Engineer: We have a nanobody against a bacterial PadR N-terminal domain-containing transcription regulator, each chain numbered sequentially.

Target: MKLLSRQEEMLLIAVWRLQHDAYGVKIRELLKELTGKEWAFGAIFTMLDRLVQKELLTSYLTDPTPERGGRSKRIYQLRKDGKQALIEIQQVQKSLWDGLEGLSLEKN

Starting design: EVQLVESGGGVVQPGGSLRLSCVASRINFAGSIFAWYRQTPGNQRDWLATILDDGSTDYADSVKGRFTVSRDNAKNTVYLQMNSLRPEDTALYYCRDEITLYWGQGTLVTVSS

The two are predicted to dock like this:
Amino acid sequence: MKLLSRQEEMLLIAVWRLQHDAYGVKIRELLKELTGKEWAFGAIFTMLDRLVQKELLTSYLTDPTPERGGRSKRIYQLRKDGKQALIEIQQVQKSLWDGLEGLSLEKN
Amino acid sequence: EVQLVESGGGVVQPGGSLRLSCVASRINFAGSIFAWYRQTPGNQRDWLATILDDGSTDYADSVKGRFTVSRDNAKNTVYLQMNSLRPEDTALYYCRDEITLYWGQGTLVTVSS
């Protein structure tokens, strides 16, 4: 199992959910929607670089299209190892959270 | 190939100001996103500021309020205005195109009395 930070895990999830539209601005927007927190672009781009270096992500540039103002985007995608890491993390998280039934701020 | 060239570094006293420039070539400048980073010896490059294609900006907490990133699309240039400089701001400063991932060569800023 690869050691990932919680933020790296969320970033892999965001990339997966965005499919072919996973570029930096969109990733930041999704993470804000899901977590309710502002994410610094530097944190996002630095973690994306690290996840590509770890071979959990890959990226490519889109060709500009005249219909969209001729702009390129850098799209990120999960590699096989990135998908496997998320599956393993989810399985571990499920096991850890089993047995927390009845967790409450009130007294037991 | 994308080429980014930083300039404007130099030696300045604490409390002083500098303006860095990053001139980009061979790029759709108006459609790209740029960021400034800095690096001290033995450390990773630290993100400082980002400017989006629409002109909106974001800053690291360590420089917020002191540094301002801006762009001039007509000149294919990104700027970093650095005010209230401190000795800990001494570093090699880089710009990067966040779309193509090309780095500049860096410009040295030294803040010392």

How does it sit?

Analyst: Every structure and outcome here is computed, with no affinity measured. The binder's framework Trp47 and CDR2 residues Thr50, Leu52 and Asp58 gather around the target's Ala40, Phe41 and Gly42. From CDR3, Arg96 pairs with target Asp49, Glu98 rests on target Phe45, and Ile99 and Leu101 lie along the target's Ser72 to Arg74. Binder Asn28 and Asp53 reach the target loop at Gly70 and Arg71.

Engineer: Binder Leu52 rests on target Phe41. What happens to binding with Leu52Met?

Analyst: Predicted binding deteriorates sharply, and no reliable pose emerges. A longer, more flexible side chain may fit poorly against that ring.

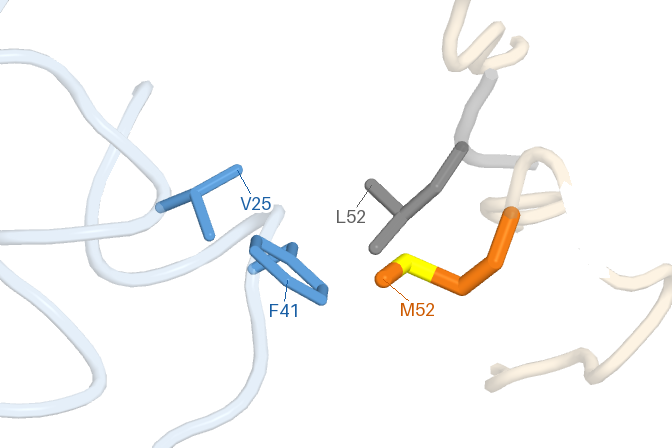
Leu52Met near target Val25 and Phe41, with the old side chain gray, the new one orange and target residues blue. Here and below, any dashes link polar atoms that lie close in one sampled model; the discussion ignores those that don't recur across predictions.

Engineer: Binder Asp58 hydrogen-bonds to the target's Phe41 backbone, and Glu98 touches target Phe45. Does Asp58Tyr/Glu98Ala help or harm?

Analyst: It is predicted to harm greatly, leaving the placement uncertain. Either substitution could be responsible.

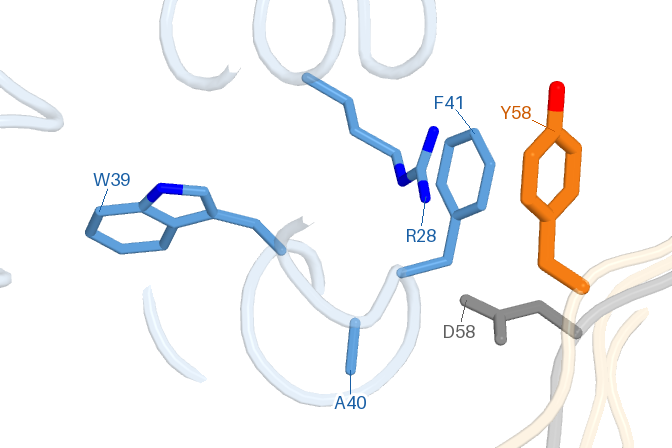
Asp58Tyr near target Arg28, Trp39, Ala40 and Phe41.

Engineer: Binder Ile99 lies against target Ser72 and Lys73, its backbone bonded to Arg74. Is complex formation favoured by Ile99Asp?

Analyst: Favoured, in the predictions, so this becomes the running best. Asp99 keeps the backbone bond and adds one from its side chain to the target's Arg74 backbone, while binder Asp53 gains a salt bridge to target Lys73. A small hydrogen-bond acceptor seems to suit this basic stretch.

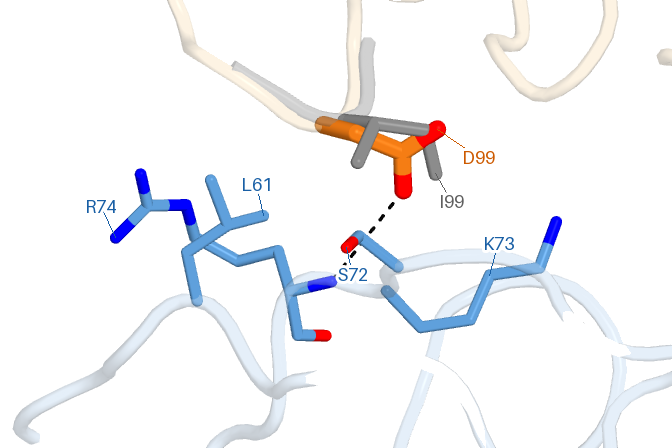
Ile99Asp near target Ser72, Lys73 and Arg74.

Engineer: Binder Asp53 now pairs with target Arg71 and Lys73, and Leu101 leans on target Arg74. What about Asp53Asn/Leu101Val?

Analyst: Binding probably deteriorates in the model. Val101 still meets target Arg74, but neutral Asn53 only grazes Arg71. Binder Asp99 picks up target Lys73 and CDR1 engages Arg71, yet the hydrogen bonds from Asp58 and Asp99 to target Phe41 and Arg74 disappear. The lost charge may matter, though the substitutions cannot be separated.

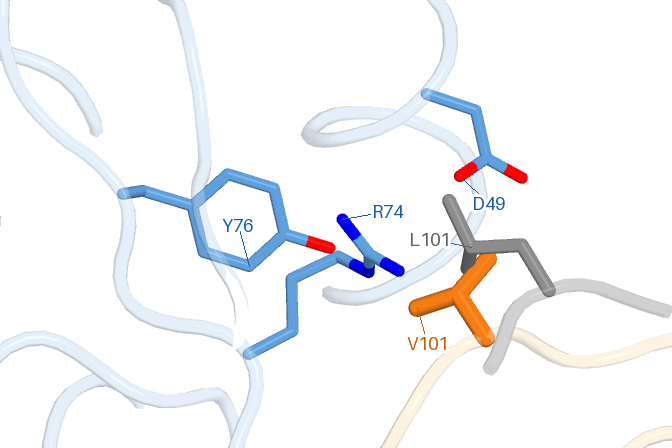
Leu101Val near target Asp49, Arg74 and Tyr76.

Engineer: Binder Asp58 both touches target Phe41 and bonds to its backbone. Does Asp58Trp alone help or harm?

Analyst: Severe harm is predicted, with no trustworthy pose. Both variants with an aromatic here fare badly, suggesting that the position needs a small acceptor.

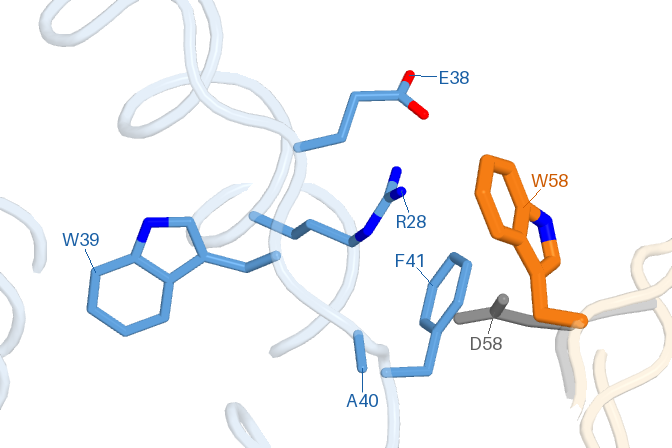
Asp58Trp near target Arg28, Trp39 and Phe41.

Engineer: In the running best, binder Leu52 contacts target Val25 and Phe41. Is the complex favoured by Leu52Val?

Analyst: Favoured, by prediction, and Val52 is carried forward. It stays on target Phe41, and binder Ile33 settles against target Phe45, although Asp99 slips off target Lys73. Given the methionine result, a compact side chain may let these surfaces sit closer.

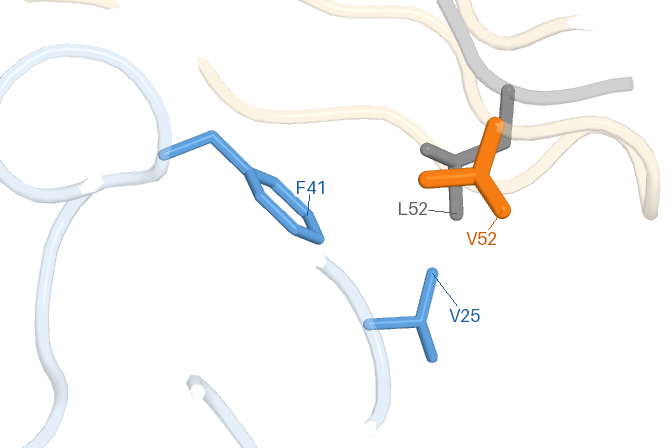
Leu52Val near target Val25 and Phe41.

Engineer: Binder Ile33, in CDR1, now touches target Phe45. What does Ile33Leu do?

Analyst: Predicted binding stays about level, so Ile33 remains. Leucine reaches target Val25 as well as Phe45, and binder Thr100 gains a backbone bond to target Arg74, without clear benefit. Either hydrophobic shape seems acceptable.

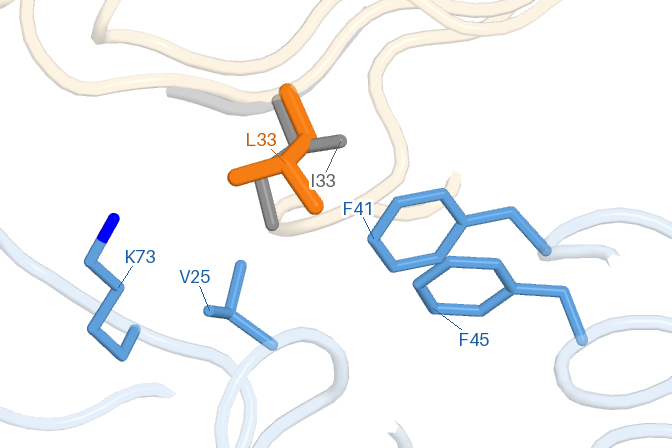
Ile33Leu near target Val25, Phe41 and Phe45.

Engineer: Binder Gly31, also in CDR1, only brushes target Arg71 to Lys73. Does Gly31Tyr help or harm?

Analyst: It harms predicted binding. The ring lies against target Arg71, but binder Asp99 loses its side-chain bond to the target's Arg74 backbone. The added bulk may shift the loops out of register.

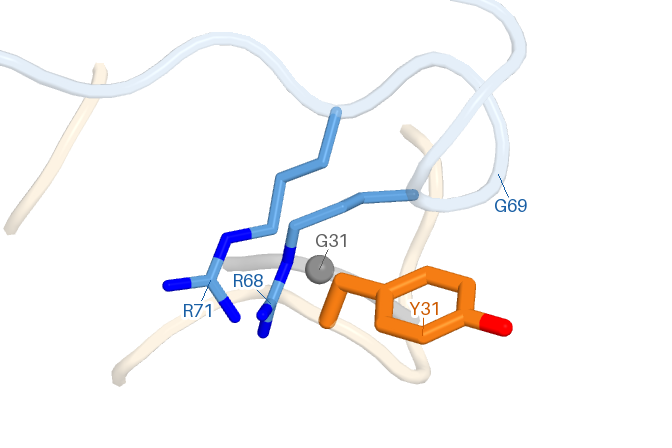
Gly31Tyr near target Arg68, Gly69 and Arg71.

Engineer: Binder Asp99 holds target Arg74 through both backbone and side chain. Is the complex favoured by Asp99Pro?

Analyst: Disfavoured, computationally. The backbone bond survives, but proline has no side-chain acceptor, which plausibly explains the decline. Binder Ile33 also leaves target Phe45.

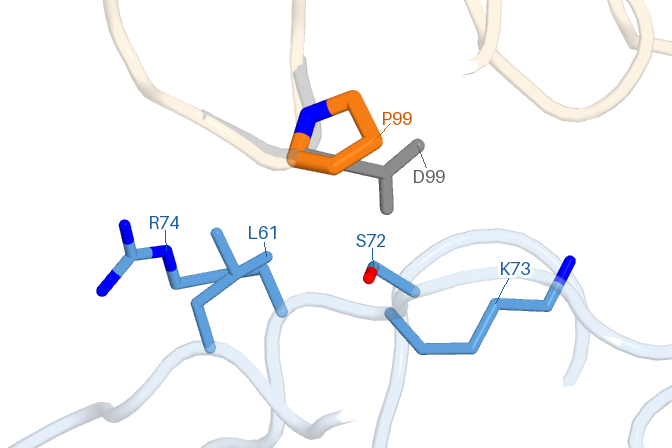
Asp99Pro near target Ser72, Lys73 and Arg74.

Engineer: Binder Thr50 sits against target Phe41. What happens with Thr50Leu?

Analyst: Predicted binding deteriorates a great deal. Leucine touches both target Phe41 and Phe45, and binder Asp58 gains a bond to the target's Gly42 backbone, but Trp47 loses target Ala40. Extra bulk may displace the helix, though the contacts hardly explain so large a drop.

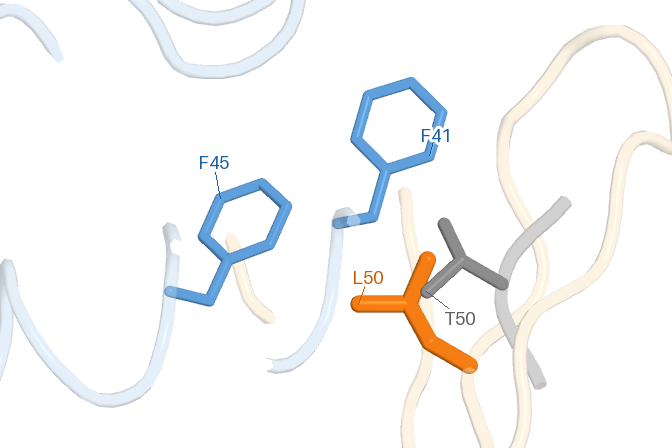
Thr50Leu near target Phe41 and Phe45.

Engineer: Binder Asn28 now just skims target Gly70 and Ser72, and Thr100 skims target Leu61 and Arg74. Does Asn28Phe/Thr100Gly help or harm?

Analyst: It helps, according to the model, and both enter the running best. Neither new residue makes much contact, with Phe28 only grazing target Pro64. Instead, binder Ala30 and Ser32 form hydrogen bonds with the target's Ser72 backbone, while Asp53 gives up target Lys73. CDR1 appears to reseat, but neither substitution can be credited alone.

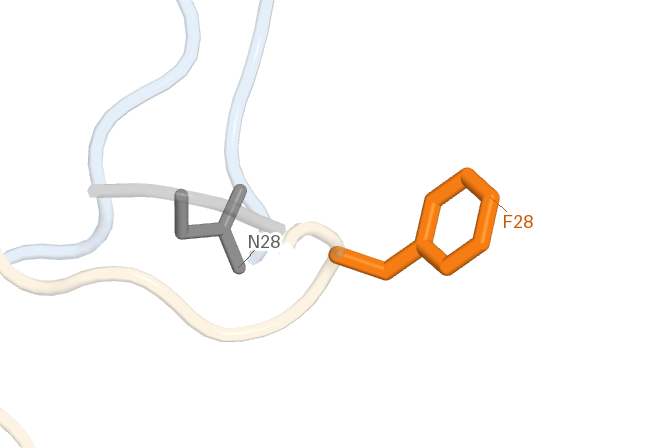
Asn28Phe, with the old binder laid onto the new pose and no target residue close enough to draw.

Engineer: Binder Asp99 touches target Ser72 and Lys73 and retains its bonds to Arg74. Is the complex favoured by Asp99Tyr?

Analyst: Disfavoured, in the predictions. Tyrosine lies along target Lys73 and Arg74 and keeps the backbone bond, but the side-chain bond goes, as do CDR1's bonds to target Ser72. A ring seems a poor replacement for the short carboxylate.

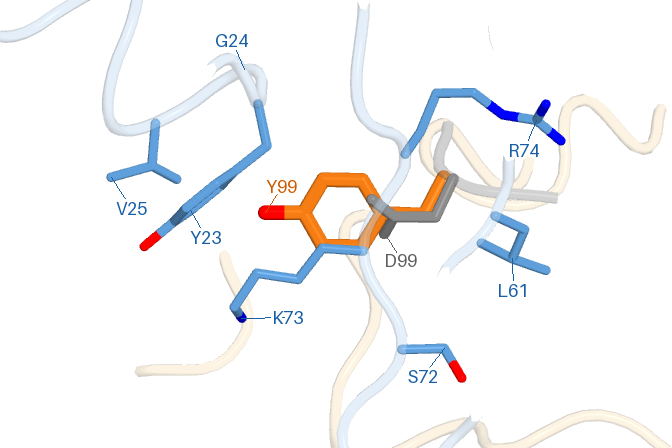
Asp99Tyr near target Ser72, Lys73 and Arg74.

Engineer: Binder Phe29, in CDR1, has no lasting contact with the target. What does Phe29Met do?

Analyst: Predicted binding deteriorates steeply. Methionine makes no steady contact either, yet binder Ala30 and Ser32 release target Ser72. Phe29 probably supports the loop's shape from within.

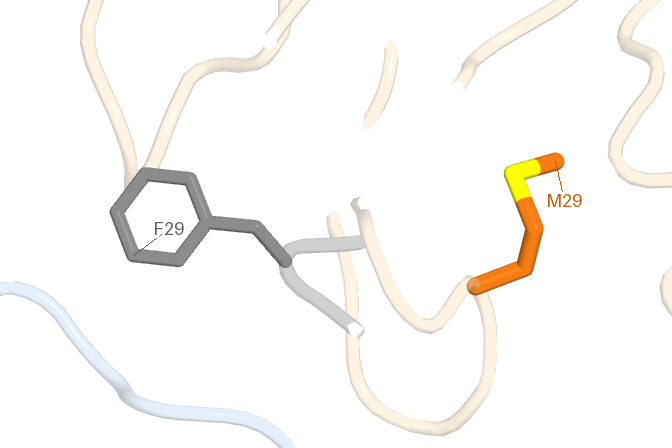
Phe29Met, with the old binder laid onto the new pose and no target residue near enough to show.

Engineer: Binder Ala30 bonds backbone to backbone with target Ser72, and Gly31 brushes target Arg71 and Ser72. Does Ala30Tyr/Gly31Ser help or harm?

Analyst: Neither, really, as modelled, so the running best stands. Tyr30 keeps the bond and meets target Pro64 and Pro66, while Ser31 stays peripheral. Binder Asn73 loses its bond to target Arg71 and Asp99 leaves target Ser72, so gains and losses may cancel.

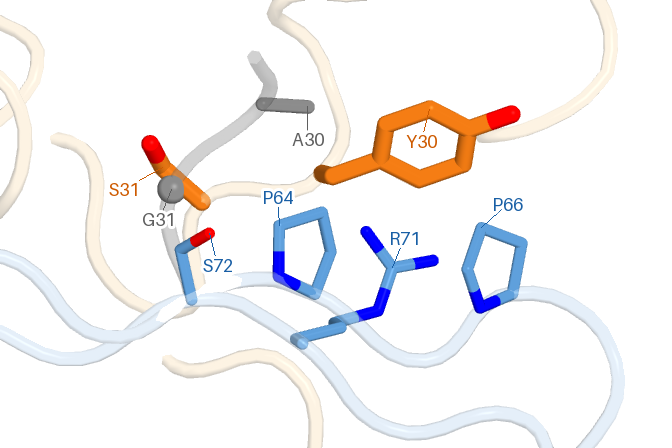
Ala30Tyr/Gly31Ser near target Pro64, Pro66, Arg71 and Ser72.

Engineer: Binder Ile33 covers target Val25 and Phe45, and Glu98 also touches Phe45. Is the complex favoured by Ile33Asp/Glu98Leu?

Analyst: The prediction is that it is disfavoured. Leu98 stays on target Phe45, but Asp33 leaves the hydrophobic patch for target Lys73, which also pairs with binder Asp53 and Asp99. CDR1's bonds to target Ser72 vanish. Salt bridges apparently fail to repay these losses, though neither substitution is isolated.

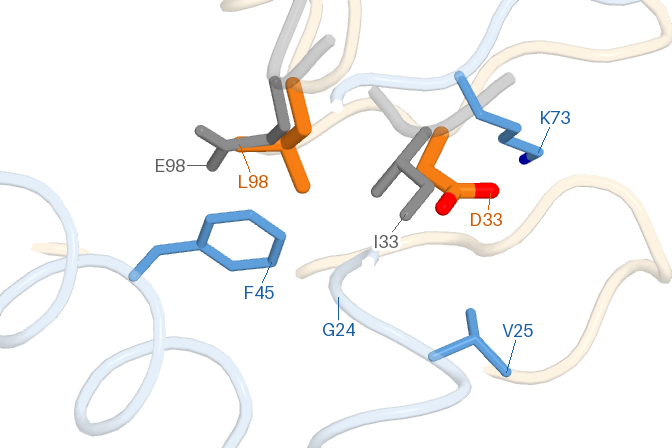
Ile33Asp/Glu98Leu near target Val25, Phe45 and Lys73.

Engineer: Binder Ala30 bonds to target Ser72, and Asp99 to target Arg74. What happens with Ala30Val/Asp99Arg?

Analyst: Predicted binding deteriorates drastically, and no dependable pose is found. Arginine would bring positive charge beside target Lys73 and Arg74, a plausible cause, but valine may contribute.

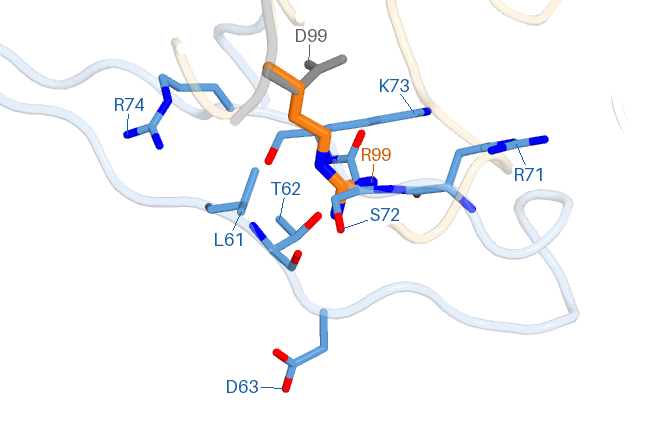
Asp99Arg near target Arg71, Lys73 and Arg74, with the variant laid onto the earlier design's pose.

Engineer: Binder Ser32 bonds to the target's Ser72 backbone through its own backbone and side chain. Does Ser32His help or harm?

Analyst: Neither, to judge by the predictions, so Ser32 stays. Histidine bonds to target Ser72 and touches Leu61. Binder Gly31 and Asp53 engage target Lys73, while Ala30 loses target Ser72 and Ile33 loses target Val25. It looks like an even trade.

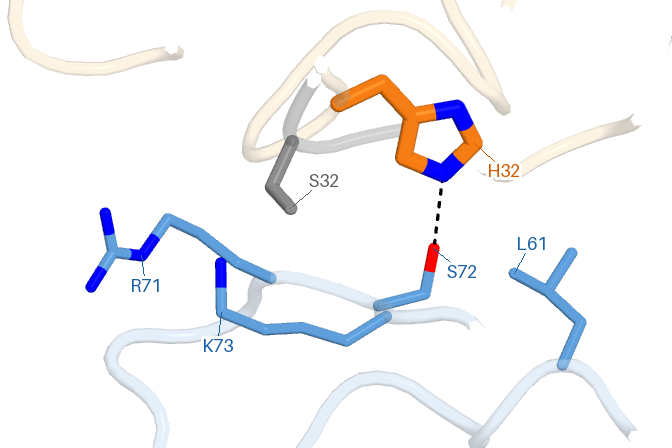
Ser32His near target Leu61, Ser72 and Lys73.

Engineer: Which design comes out best overall?

Analyst: The one carrying Asn28Phe/Leu52Val/Ile99Asp/Thr100Gly. It has a confidently modelled interface and is predicted to bind far better than the start.

Final design: EVQLVESGGGVVQPGGSLRLSCVASRIFFAGSIFAWYRQTPGNQRDWLATIVDDGSTDYADSVKGRFTVSRDNAKNTVYLQMNSLRPEDTALYYCRDEDGLYWGQGTLVTVSS

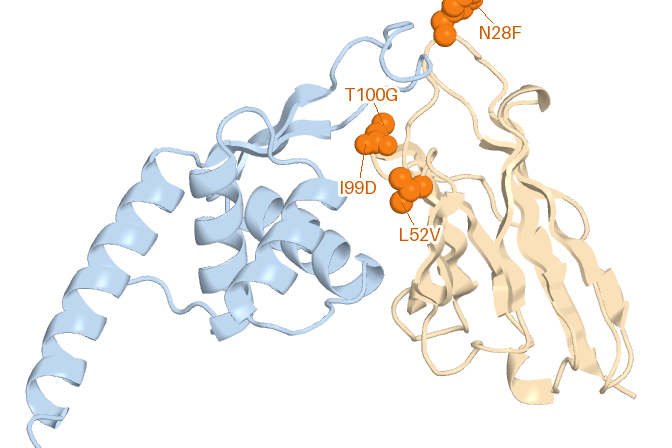
The whole final complex, with the target pale blue, the binder pale orange and side chains that differ from the start as orange spheres.

Engineer: What does this target want from a binder?

Analyst: Around the target's Val25, Phe41 and Phe45, the predictions favour a snug fit: small Thr50 and Val52 on the binder, Ile or Leu at 33, and Trp47 alongside. They favour binder Asp58, which bonds to the target's Phe41 backbone and finally pairs with target Arg28. Binder Arg96 pairs with target Asp49, though no variant probes it.

Along the target's Ser72 to Arg74, they favour hydrogen bonds to the backbone, from binder Asp99 and from a CDR1 that retains Phe29. They weigh against longer side chains at binder positions 50 and 52, aromatics at 31 and 58, and replacing Asp99 with proline, tyrosine or, less certainly, arginine. Added contact that disturbs the existing fit brings no predicted gain.